Researcher: What is the target, and where does the binder sit?

Modeller: It is the regulatory protein RecX from Gammaproteobacteria. The site is a mostly helical patch with an aromatic and aliphatic center and charged edges. The structures and binding outcomes here all come from computation, not from experiment.

Researcher: The target sequence is MTNDLVKAKQITWKLLSEREYARQELSHKLIQRGFDRITVDALLDELHVDGLQSDERFAEVYVRSYIARGHGPLRIQQALREKGVSDSIIEACFLAGNYDWFALAQALRSRKFGDIVPKDFAARAKQSRFLQYRGFSWEQIKAAFSKVD

The starting 90-residue minibinder is DDVARFRRLVIRILDAYIEARSRSRDPSESDIEDLQKKLSKVIDRIKEEIKDDDDDDDDDYQLEALIIFLARIRRILYRIARDDDDDDDD

Predicted starting complex, target first:
């Protein structure tokens, strides 16, 4: 129905004026508002063709936001998958961003715990658990305790 | 505040265009030009607001995001106008 499509489009253009959205996010919001799936899918296809909505741009913005908040690649990948972003887009986004996750893990450790690298097992274990919770890999965590001279 | 004010203006302009397009299959070239002029004026006003801001805060970030969104809309409108101009030969 053209009237339903008009309403759905107005809602979606308003949302996109505020920030980037994943396709799945917009789909959920429109279904929650009572639009049928045929109308929603048609609109989202139009938005993709027009370039107003892009999972690629959403992922790029989302990754930068998560890095700024101190998250590692494993947490960010999980978060993007939960938003419905495909693995191929996630992979392409990480390749294009060329993020130095080793340096980021080291910077986060220093920012949270200070520059001094602890020698005792208990302190290192505590800091490692924090970095693991933030989504860094074991190799990145290990490198975060390495001295740079 | 300024972000809310500009967002309401943008939405009013875009809603009117969406309504008009739903009643007519293709917008006229004049309608597209008028919309592009309105969007350009809004973009310029937002840029002036960012320039006058004495603080770096979330408002500047949100206003910049709005400019980027509006630039995408303008690009779409420009493509639509060009496609109409590429309609059949004489």
């Amino acid at each position: 129905m053209t009237n339903d499509l008009v309403k759905a489009k107005q809602i979606t253009w308003k949302l996109l004026s505020e920030r980037e959205y994943a396709r799945q996010e917009l789909s959920h919001k429109l279904i929650q508002r009572g639009f049928d799936r045929i109308t929603v899918d048609a609109l989202l296809d139009e938005l993709h063709v027009d370039g107003l909505q892009s999972d690629e741009r959403f992922a790029e913005v989302y990754v930068r936001s998560y890095i700024a908040r101190g998250h590692g690649p494993l947490r960010i990948q999980q978060a993007l998958r939960e938003k419905g972003v495909s693995d191929s887009i996630i992979e392409a986004c990480f390749l294009a961003g060329n993020y130095d996750w080793f340096a980021l893990a080291q910077a986060l450790r220093s920012r949270k715990f200070g520059d001094i690298v602890p020698k005792d097992f208990a302190a290192r274990a505590k800091q490692s658990r924090f970095l693991q919770y933030r989504g860094f890999s074991w190799e990145q965590i290990k490198a975060a305790f390495s001295k740079v001279d | 505040d300024d972000v809310a004010r500009f967002r309401r203006l943008v939405i009013r302009i875009l809603d009117a265009y969406i309504e008009a397009r739903s009643r007519s299959r293709d917008p006229s070239e004049s309608d597209i030009e008028d919309l592009q002029k309105k969007l350009s004026k809004v973009i310029d006003r937002i840029k002036e607001e960012i320039k006058d801001d004495d603080d770096d805060d979330d408002d500047d970030y949100q206003l910049e995001a709005l400019i980027i969104f509006l630039a995408r809309i303008r690009r779409i409108l420009y493509r639509i106008a060009r496609d109409d101009d590429d309609d059949d030969d004489d």

What happens when binder Asp15 goes to Asn and Ile73 to Val? Asp15 rests against RecX Gln10, and Ile73 against RecX Trp13 and Leu52.

Modeller: This candidate is predicted to bind better and becomes the reference, the design that later swaps build on. Asn15 stays on Gln10, Val73 keeps only Trp13, and binder Ile18 gains RecX Val6. Neither swap can be credited alone.

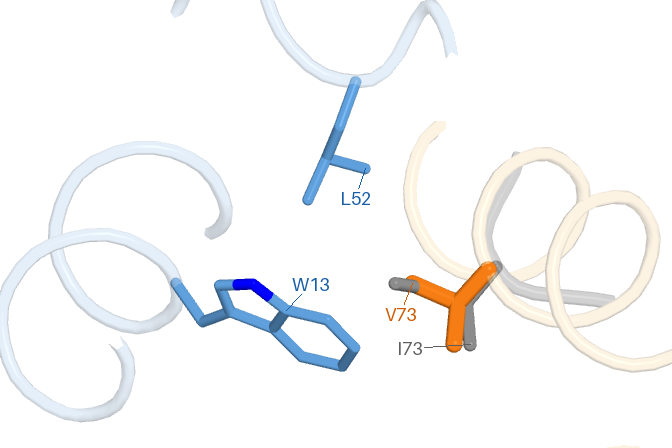
Ile73 to Val near RecX Trp13 and Leu52, with the old side chain gray, the new one orange and target residues blue. These views use one predicted model apiece and draw its polar contacts as dashes; the text counts only contacts that most of the models share.

Researcher: What about Ile11 to Met with Leu14 to Asp? In the binder's first helix, they touch RecX Lys14 and Trp13, respectively.

Modeller: Predicted binding is far worse, with no reliable placement of the binder. A carboxylate against the tryptophan ring may be costly.

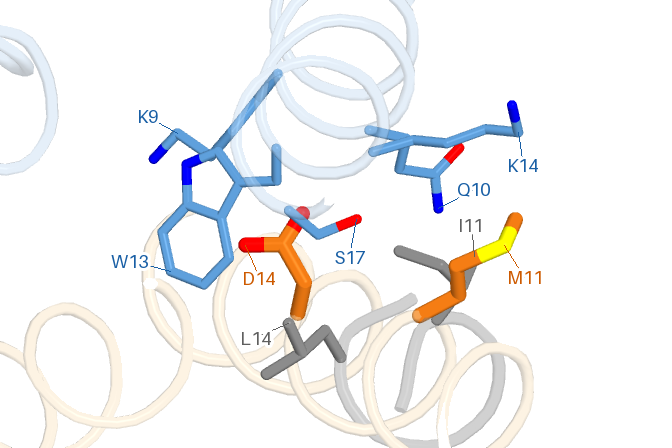
Ile11 to Met and Leu14 to Asp near RecX Trp13 and Lys14.

Researcher: And Ser22 to Ile with Arg72 to Glu? Ser22 grazes RecX Met1 and Val6. Arg72, in the third helix, forms a salt bridge with RecX Glu20 and lies against Leu52 and Arg57.

Modeller: The pair is computed to be highly unfavorable, and the binding mode is uncertain. Glu72 would probably repel Glu20, though Ile22 may contribute.

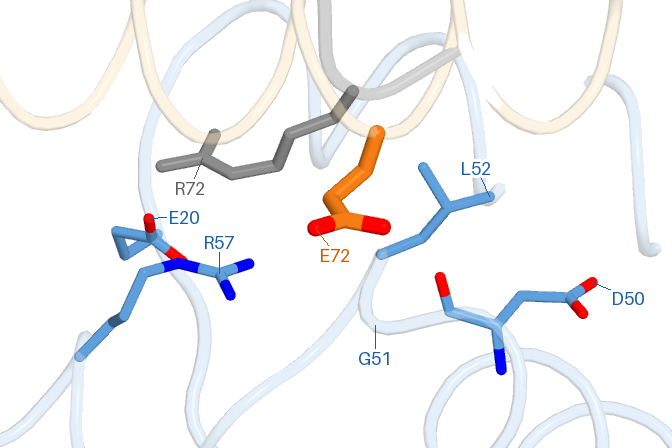
Arg72 to Glu near RecX Glu20, Leu52 and Arg57.

Researcher: Asp26 sits in a binder loop without lasting target contact. What does Asp26 to Pro do?

Modeller: It is predicted to bind better and joins the reference. Pro26 also stays clear of the target, and binder Ile18 loses RecX Val6, so contacts don't explain the gain. Proline may stiffen the loop.

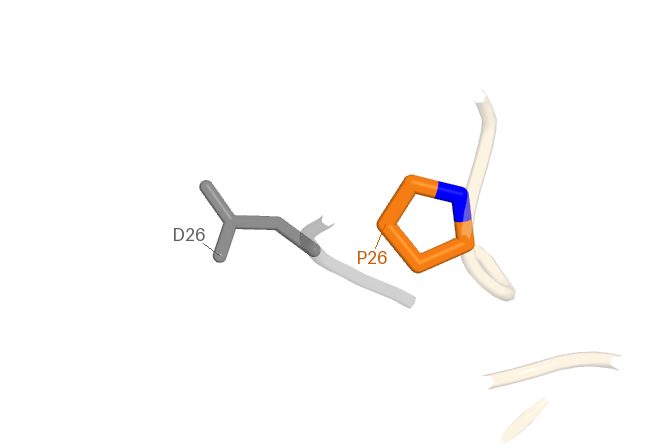
Asp26 to Pro, with no target residue close enough to draw.

Researcher: Suppose Arg7, which leans on RecX Glu18, and Arg72, the partner of RecX Glu20, both go to Tyr.

Modeller: That candidate is predicted to bind far worse and finds no dependable position. Both swaps remove positive charge beside a glutamate, a plausible cause.

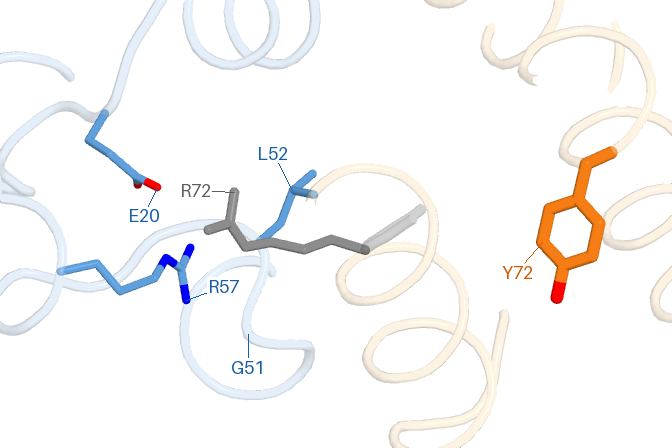
Arg72 to Tyr near RecX Glu20 and Arg57.

Researcher: How about Glu19 to Arg with Arg72 to Ser? Glu19 only brushes RecX Val6 and Gln10, while Arg72 bridges to Glu20.

Modeller: The result is computed to be strongly unfavorable. The binder shifts, Arg19 has no stable contact, and binder Asn15 leaves RecX Gln10. Ser72 touches RecX Leu52 and hydrogen-bonds to the backbone of Asp50 and Gly51, apparently a poor substitute for the salt bridge.

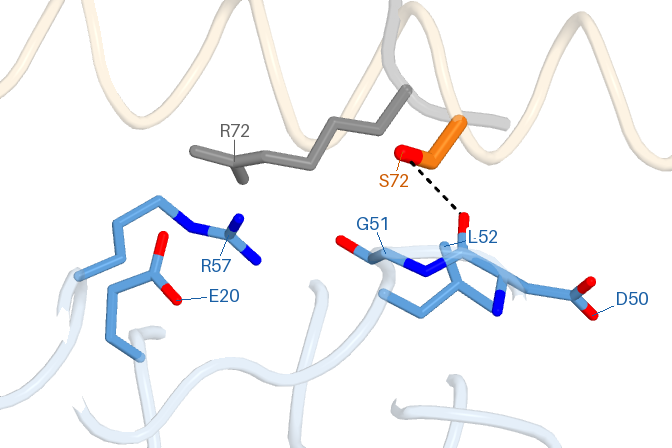
Arg72 to Ser near RecX Glu20, Asp50, Gly51 and Leu52.

Researcher: What of Phe69 to His with Arg79 to Tyr? Phe69 covers RecX Leu16, Ser17 and Leu52, and Arg79 hydrogen-bonds to the backbone of RecX Asp50.

Modeller: Binding is predicted to be much worse, with no trustworthy complex. The more polar histidine may suit the leucines poorly, and tyrosine may miss the hydrogen bond.

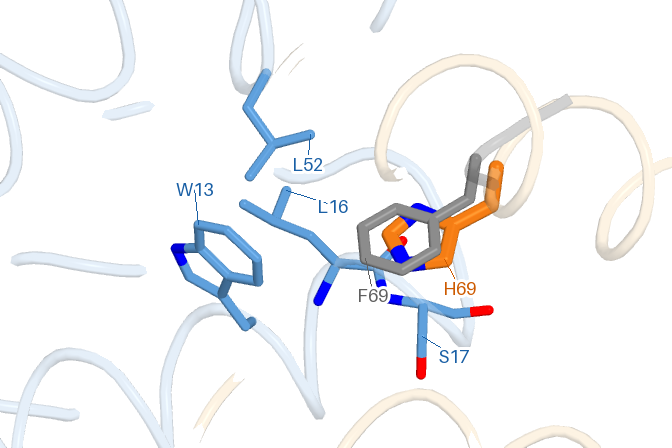
Phe69 to His near RecX Leu16, Ser17 and Leu52.

Researcher: Ile76 nestles against RecX Asp50 and Leu52. How does Ile76 to Pro fare?

Modeller: It is computed to be very unfavorable. Pro76 keeps only Asp50, and binder Phe69 also loses Leu52, though Val73 picks it up. Proline lacks a backbone NH and probably distorts the third helix.

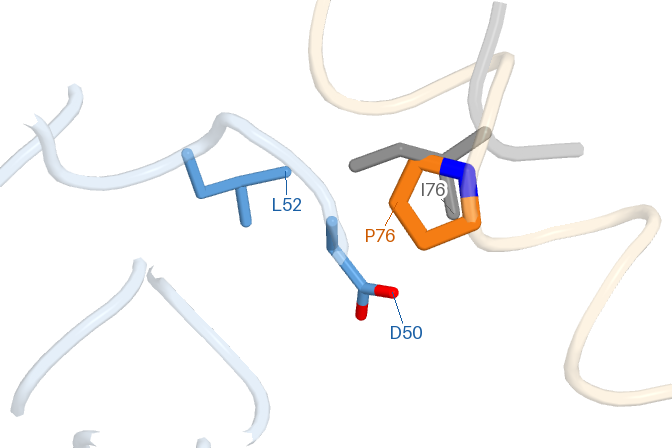
Ile76 to Pro near RecX Asp50 and Leu52.

Researcher: Take Arg7 to Thr with Arg72 to Glu, the arginines beside RecX Glu18 and Glu20.

Modeller: This candidate is predicted to bind far worse, and its placement is unresolved. One likely reason is that an attraction to Glu20 becomes a repulsion.

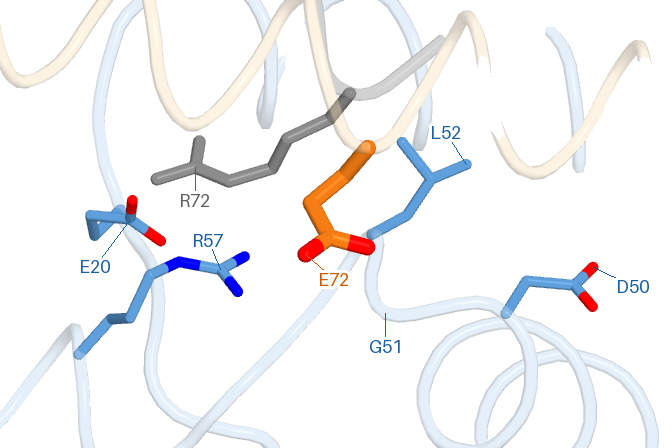
Arg72 to Glu near RecX Glu20 and Arg57.

Researcher: What about Ser22 to Gly alone? The serine now touches RecX Met1.

Modeller: Predicted binding is worse. Gly22 loses Met1 and merely skims RecX Val6. With no side chain, it seems to give up a small contact that helps in this arrangement.

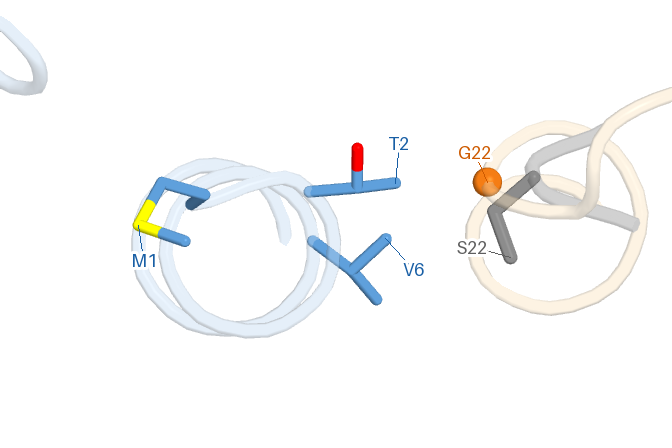
Ser22 to Gly near RecX Met1 and Val6.

Researcher: And Asn15 to Gln with Glu19 to Asp? Asn15 touches RecX Gln10 and shares a backbone hydrogen bond with it, while Glu19 grazes Val6 and Gln10.

Modeller: They are computed to be highly unfavorable, leaving the binding mode in doubt. Both swaps preserve the chemistry, so side-chain length may matter near Gln10.

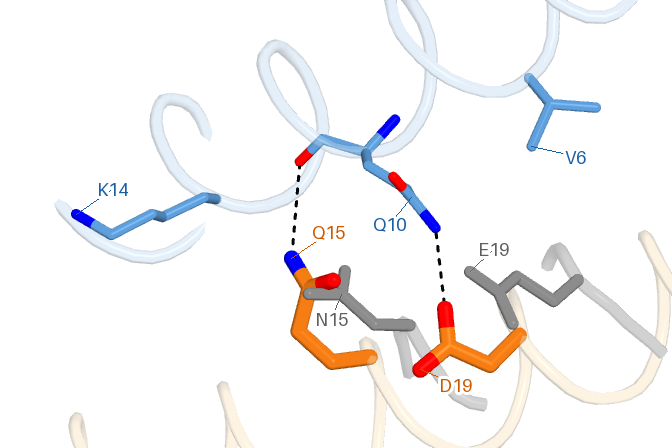
Asn15 to Gln and Glu19 to Asp near RecX Val6 and Gln10.

Researcher: What if Arg7 and Arg72, still beside RecX Glu18 and Glu20, both go to Met?

Modeller: The candidate is predicted to bind far worse, without a credible docked position. Methionine is long but neutral, which suggests that reach cannot replace charge.

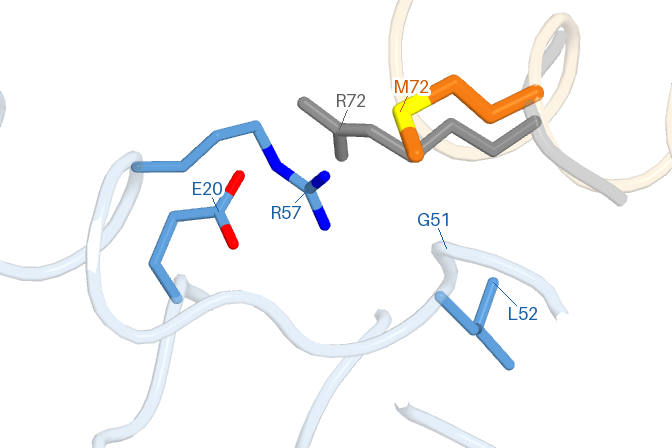
Arg72 to Met near RecX Glu20 and Arg57.

Researcher: Consider Leu14 to Gly with Ser22 to Gly. Leu14 lies on RecX Trp13, and Ser22 on Met1.

Modeller: This one is predicted to bind better and becomes the reference. The glycines hardly reach those partners. Binder Val10 and Ile13 now meet Trp13, with Val10 adding a backbone hydrogen bond, while Ile18 leaves the ring and Asn15 loses its earlier Gln10 contacts.

Since Gly22 alone is unfavorable, Gly14 plausibly makes room for the helix to resettle around Trp13, though it is never tried alone. Its tolerance also suggests that the earlier trouble with Asp14 goes beyond losing leucine.

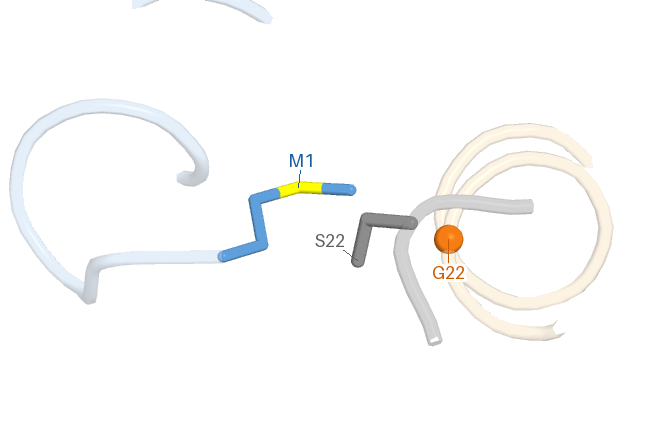
Ser22 to Gly near RecX Met1.

Researcher: What about Leu9 to Gln with Ile76 to Met? Leu9 has no consistent target contact, and Ile76 touches RecX Asp50 and Leu52.

Modeller: The pair is computed to be unfavorable. Gln9 stays off the target and Met76 keeps both partners. Binder Arg21 gains a salt bridge to RecX Glu46, but Val10 and Ile13 lose Trp13, which may cost more.

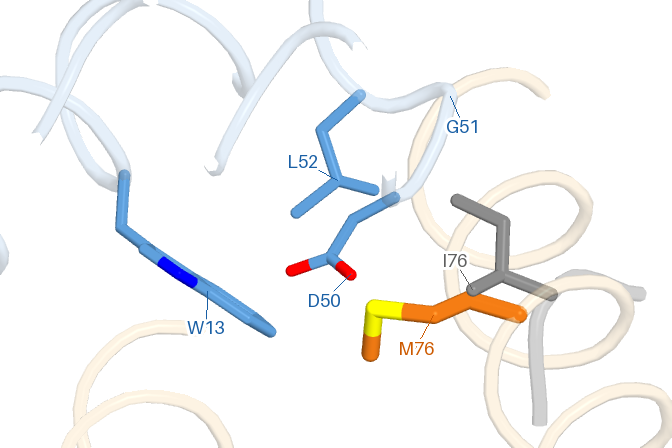
Ile76 to Met near RecX Asp50 and Leu52.

Researcher: And Ile11 to Met by itself? Ile11 now only brushes RecX Trp13 and Lys14.

Modeller: It is predicted to bind about the same, so the reference stands. Met11 contacts both more fully, without evident benefit. That points toward Asp14 in the earlier pair, although the background differs.

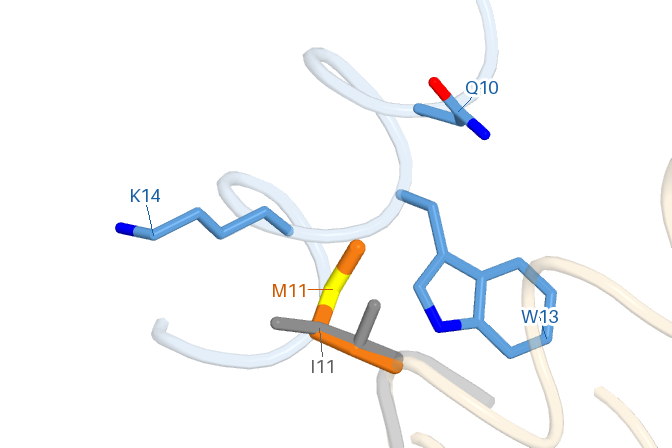
Ile11 to Met near RecX Trp13 and Lys14.

Researcher: What does Arg72 to Phe do alone? The arginine still pairs with RecX Glu20 and lies along Arg57.

Modeller: Predicted binding is far worse, with no settled pose. This swap isolates position 72. The salt bridge seems to outweigh any repulsion from Arg57, and a neutral ring cannot supply it.

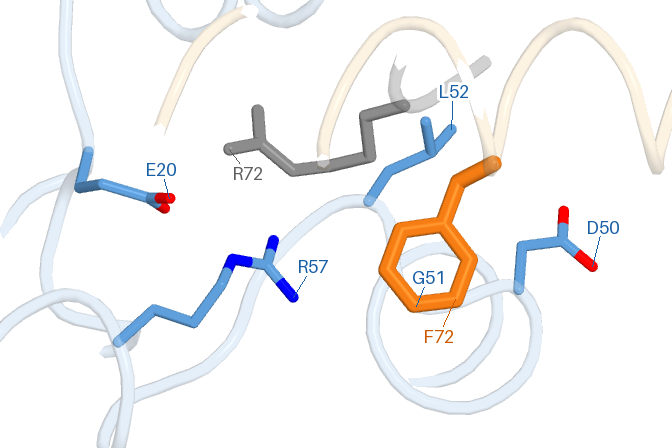
Arg72 to Phe near RecX Glu20 and Arg57.

Researcher: How about Asp2 to Ile with Arg21 to Glu? Asp2 has no regular partner, and Arg21 forms a salt bridge with RecX Asp50.

Modeller: The candidate is predicted to bind worse. Ile2 stays off the target. Glu21 touches RecX Met1 and bridges to Lys9, but sits near the acidic Glu46. Binder Ile13 and Tyr17 lose RecX Trp13 as Ile18 regains it. The new bridge may not repay those losses.

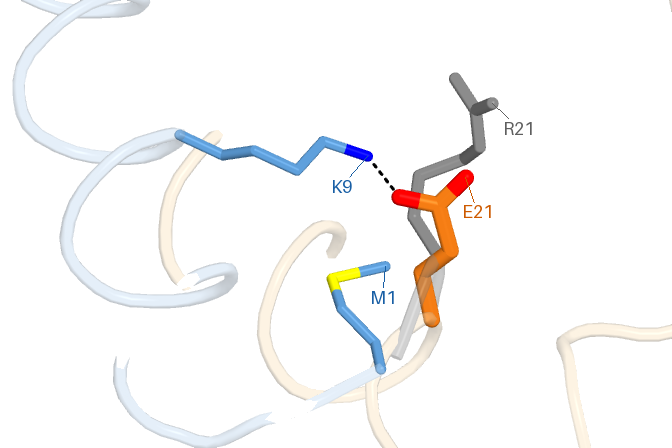
Arg21 to Glu near RecX Met1 and Lys9.

Researcher: And Leu9 to Gln with Ser28 to Thr? Neither the helical leucine nor the loop serine steadily touches the target.

Modeller: Together they are computed to be roughly neutral, and the reference stays. Neither new residue engages RecX. This makes Met76 the likelier liability in the earlier pairing with Gln9.

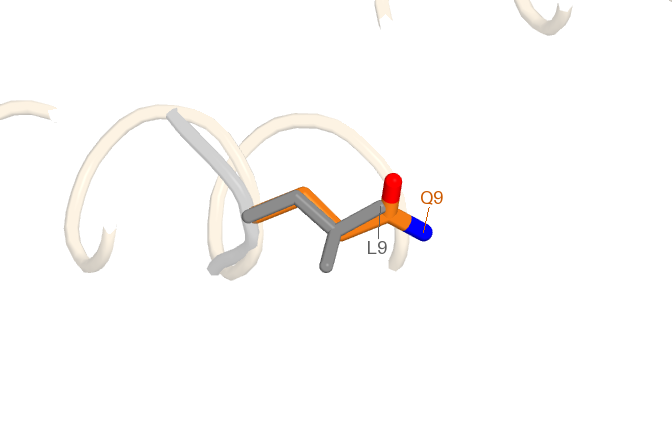
Leu9 to Gln, with no target residue close enough to draw.

Researcher: What about Gly22 to Pro with Arg72 to Met? Gly22 skims RecX Met1, and Arg72 holds Glu20.

Modeller: That is computed to be strongly unfavorable, with no reliable complex. Losing the salt bridge could suffice, and proline may also disturb the first helix.

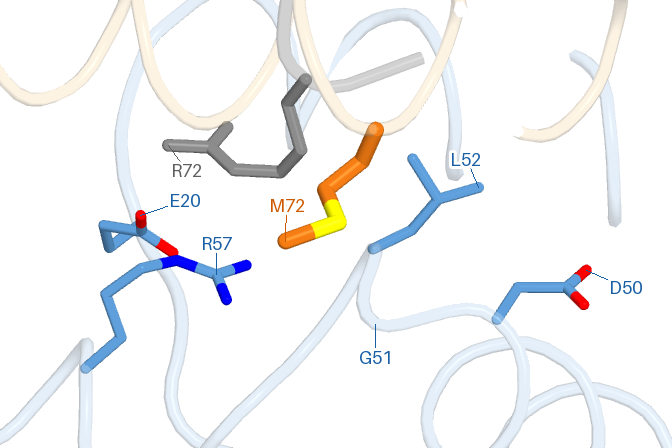
Arg72 to Met near RecX Glu20 and Arg57.

Researcher: Which design comes out best overall?

Modeller: The one carrying Leu14 to Gly, Asp15 to Asn, Ser22 to Gly, Asp26 to Pro and Ile73 to Val. It is predicted to bind far better than the start, with a confidently modelled interface.

Its sequence is DDVARFRRLVIRIGNAYIEARGRSRPPSESDIEDLQKKLSKVIDRIKEEIKDDDDDDDDDYQLEALIIFLARVRRILYRIARDDDDDDDD

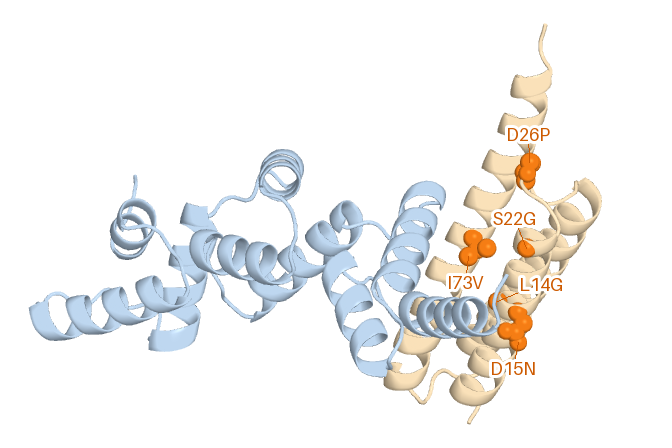
The final complex, with RecX pale blue, the binder pale orange and side chains that differ from the start as orange spheres.

Researcher: So what does this target want from a binder?

Modeller: The predictions favor a hydrophobic center. Binder Val10, Ile13, Tyr17, Phe69 and Val73 surround RecX Trp13, apparently helped by glycine at binder position 14. Binder Phe69 and Ile76 cover RecX Leu52.

At the edges, they most clearly favor binder Arg72 against RecX Glu20. Binder Arg7 by RecX Glu18, Arg21 and Arg79 by RecX Asp50, and Asn15 by RecX Gln10 also look worth keeping, though they change only in paired swaps. Proline suits binder loop position 26.

They disfavor replacing Arg72, putting proline at helical position 76 and, less certainly, placing an acid against RecX Trp13 or reversing the charge of binder Arg21.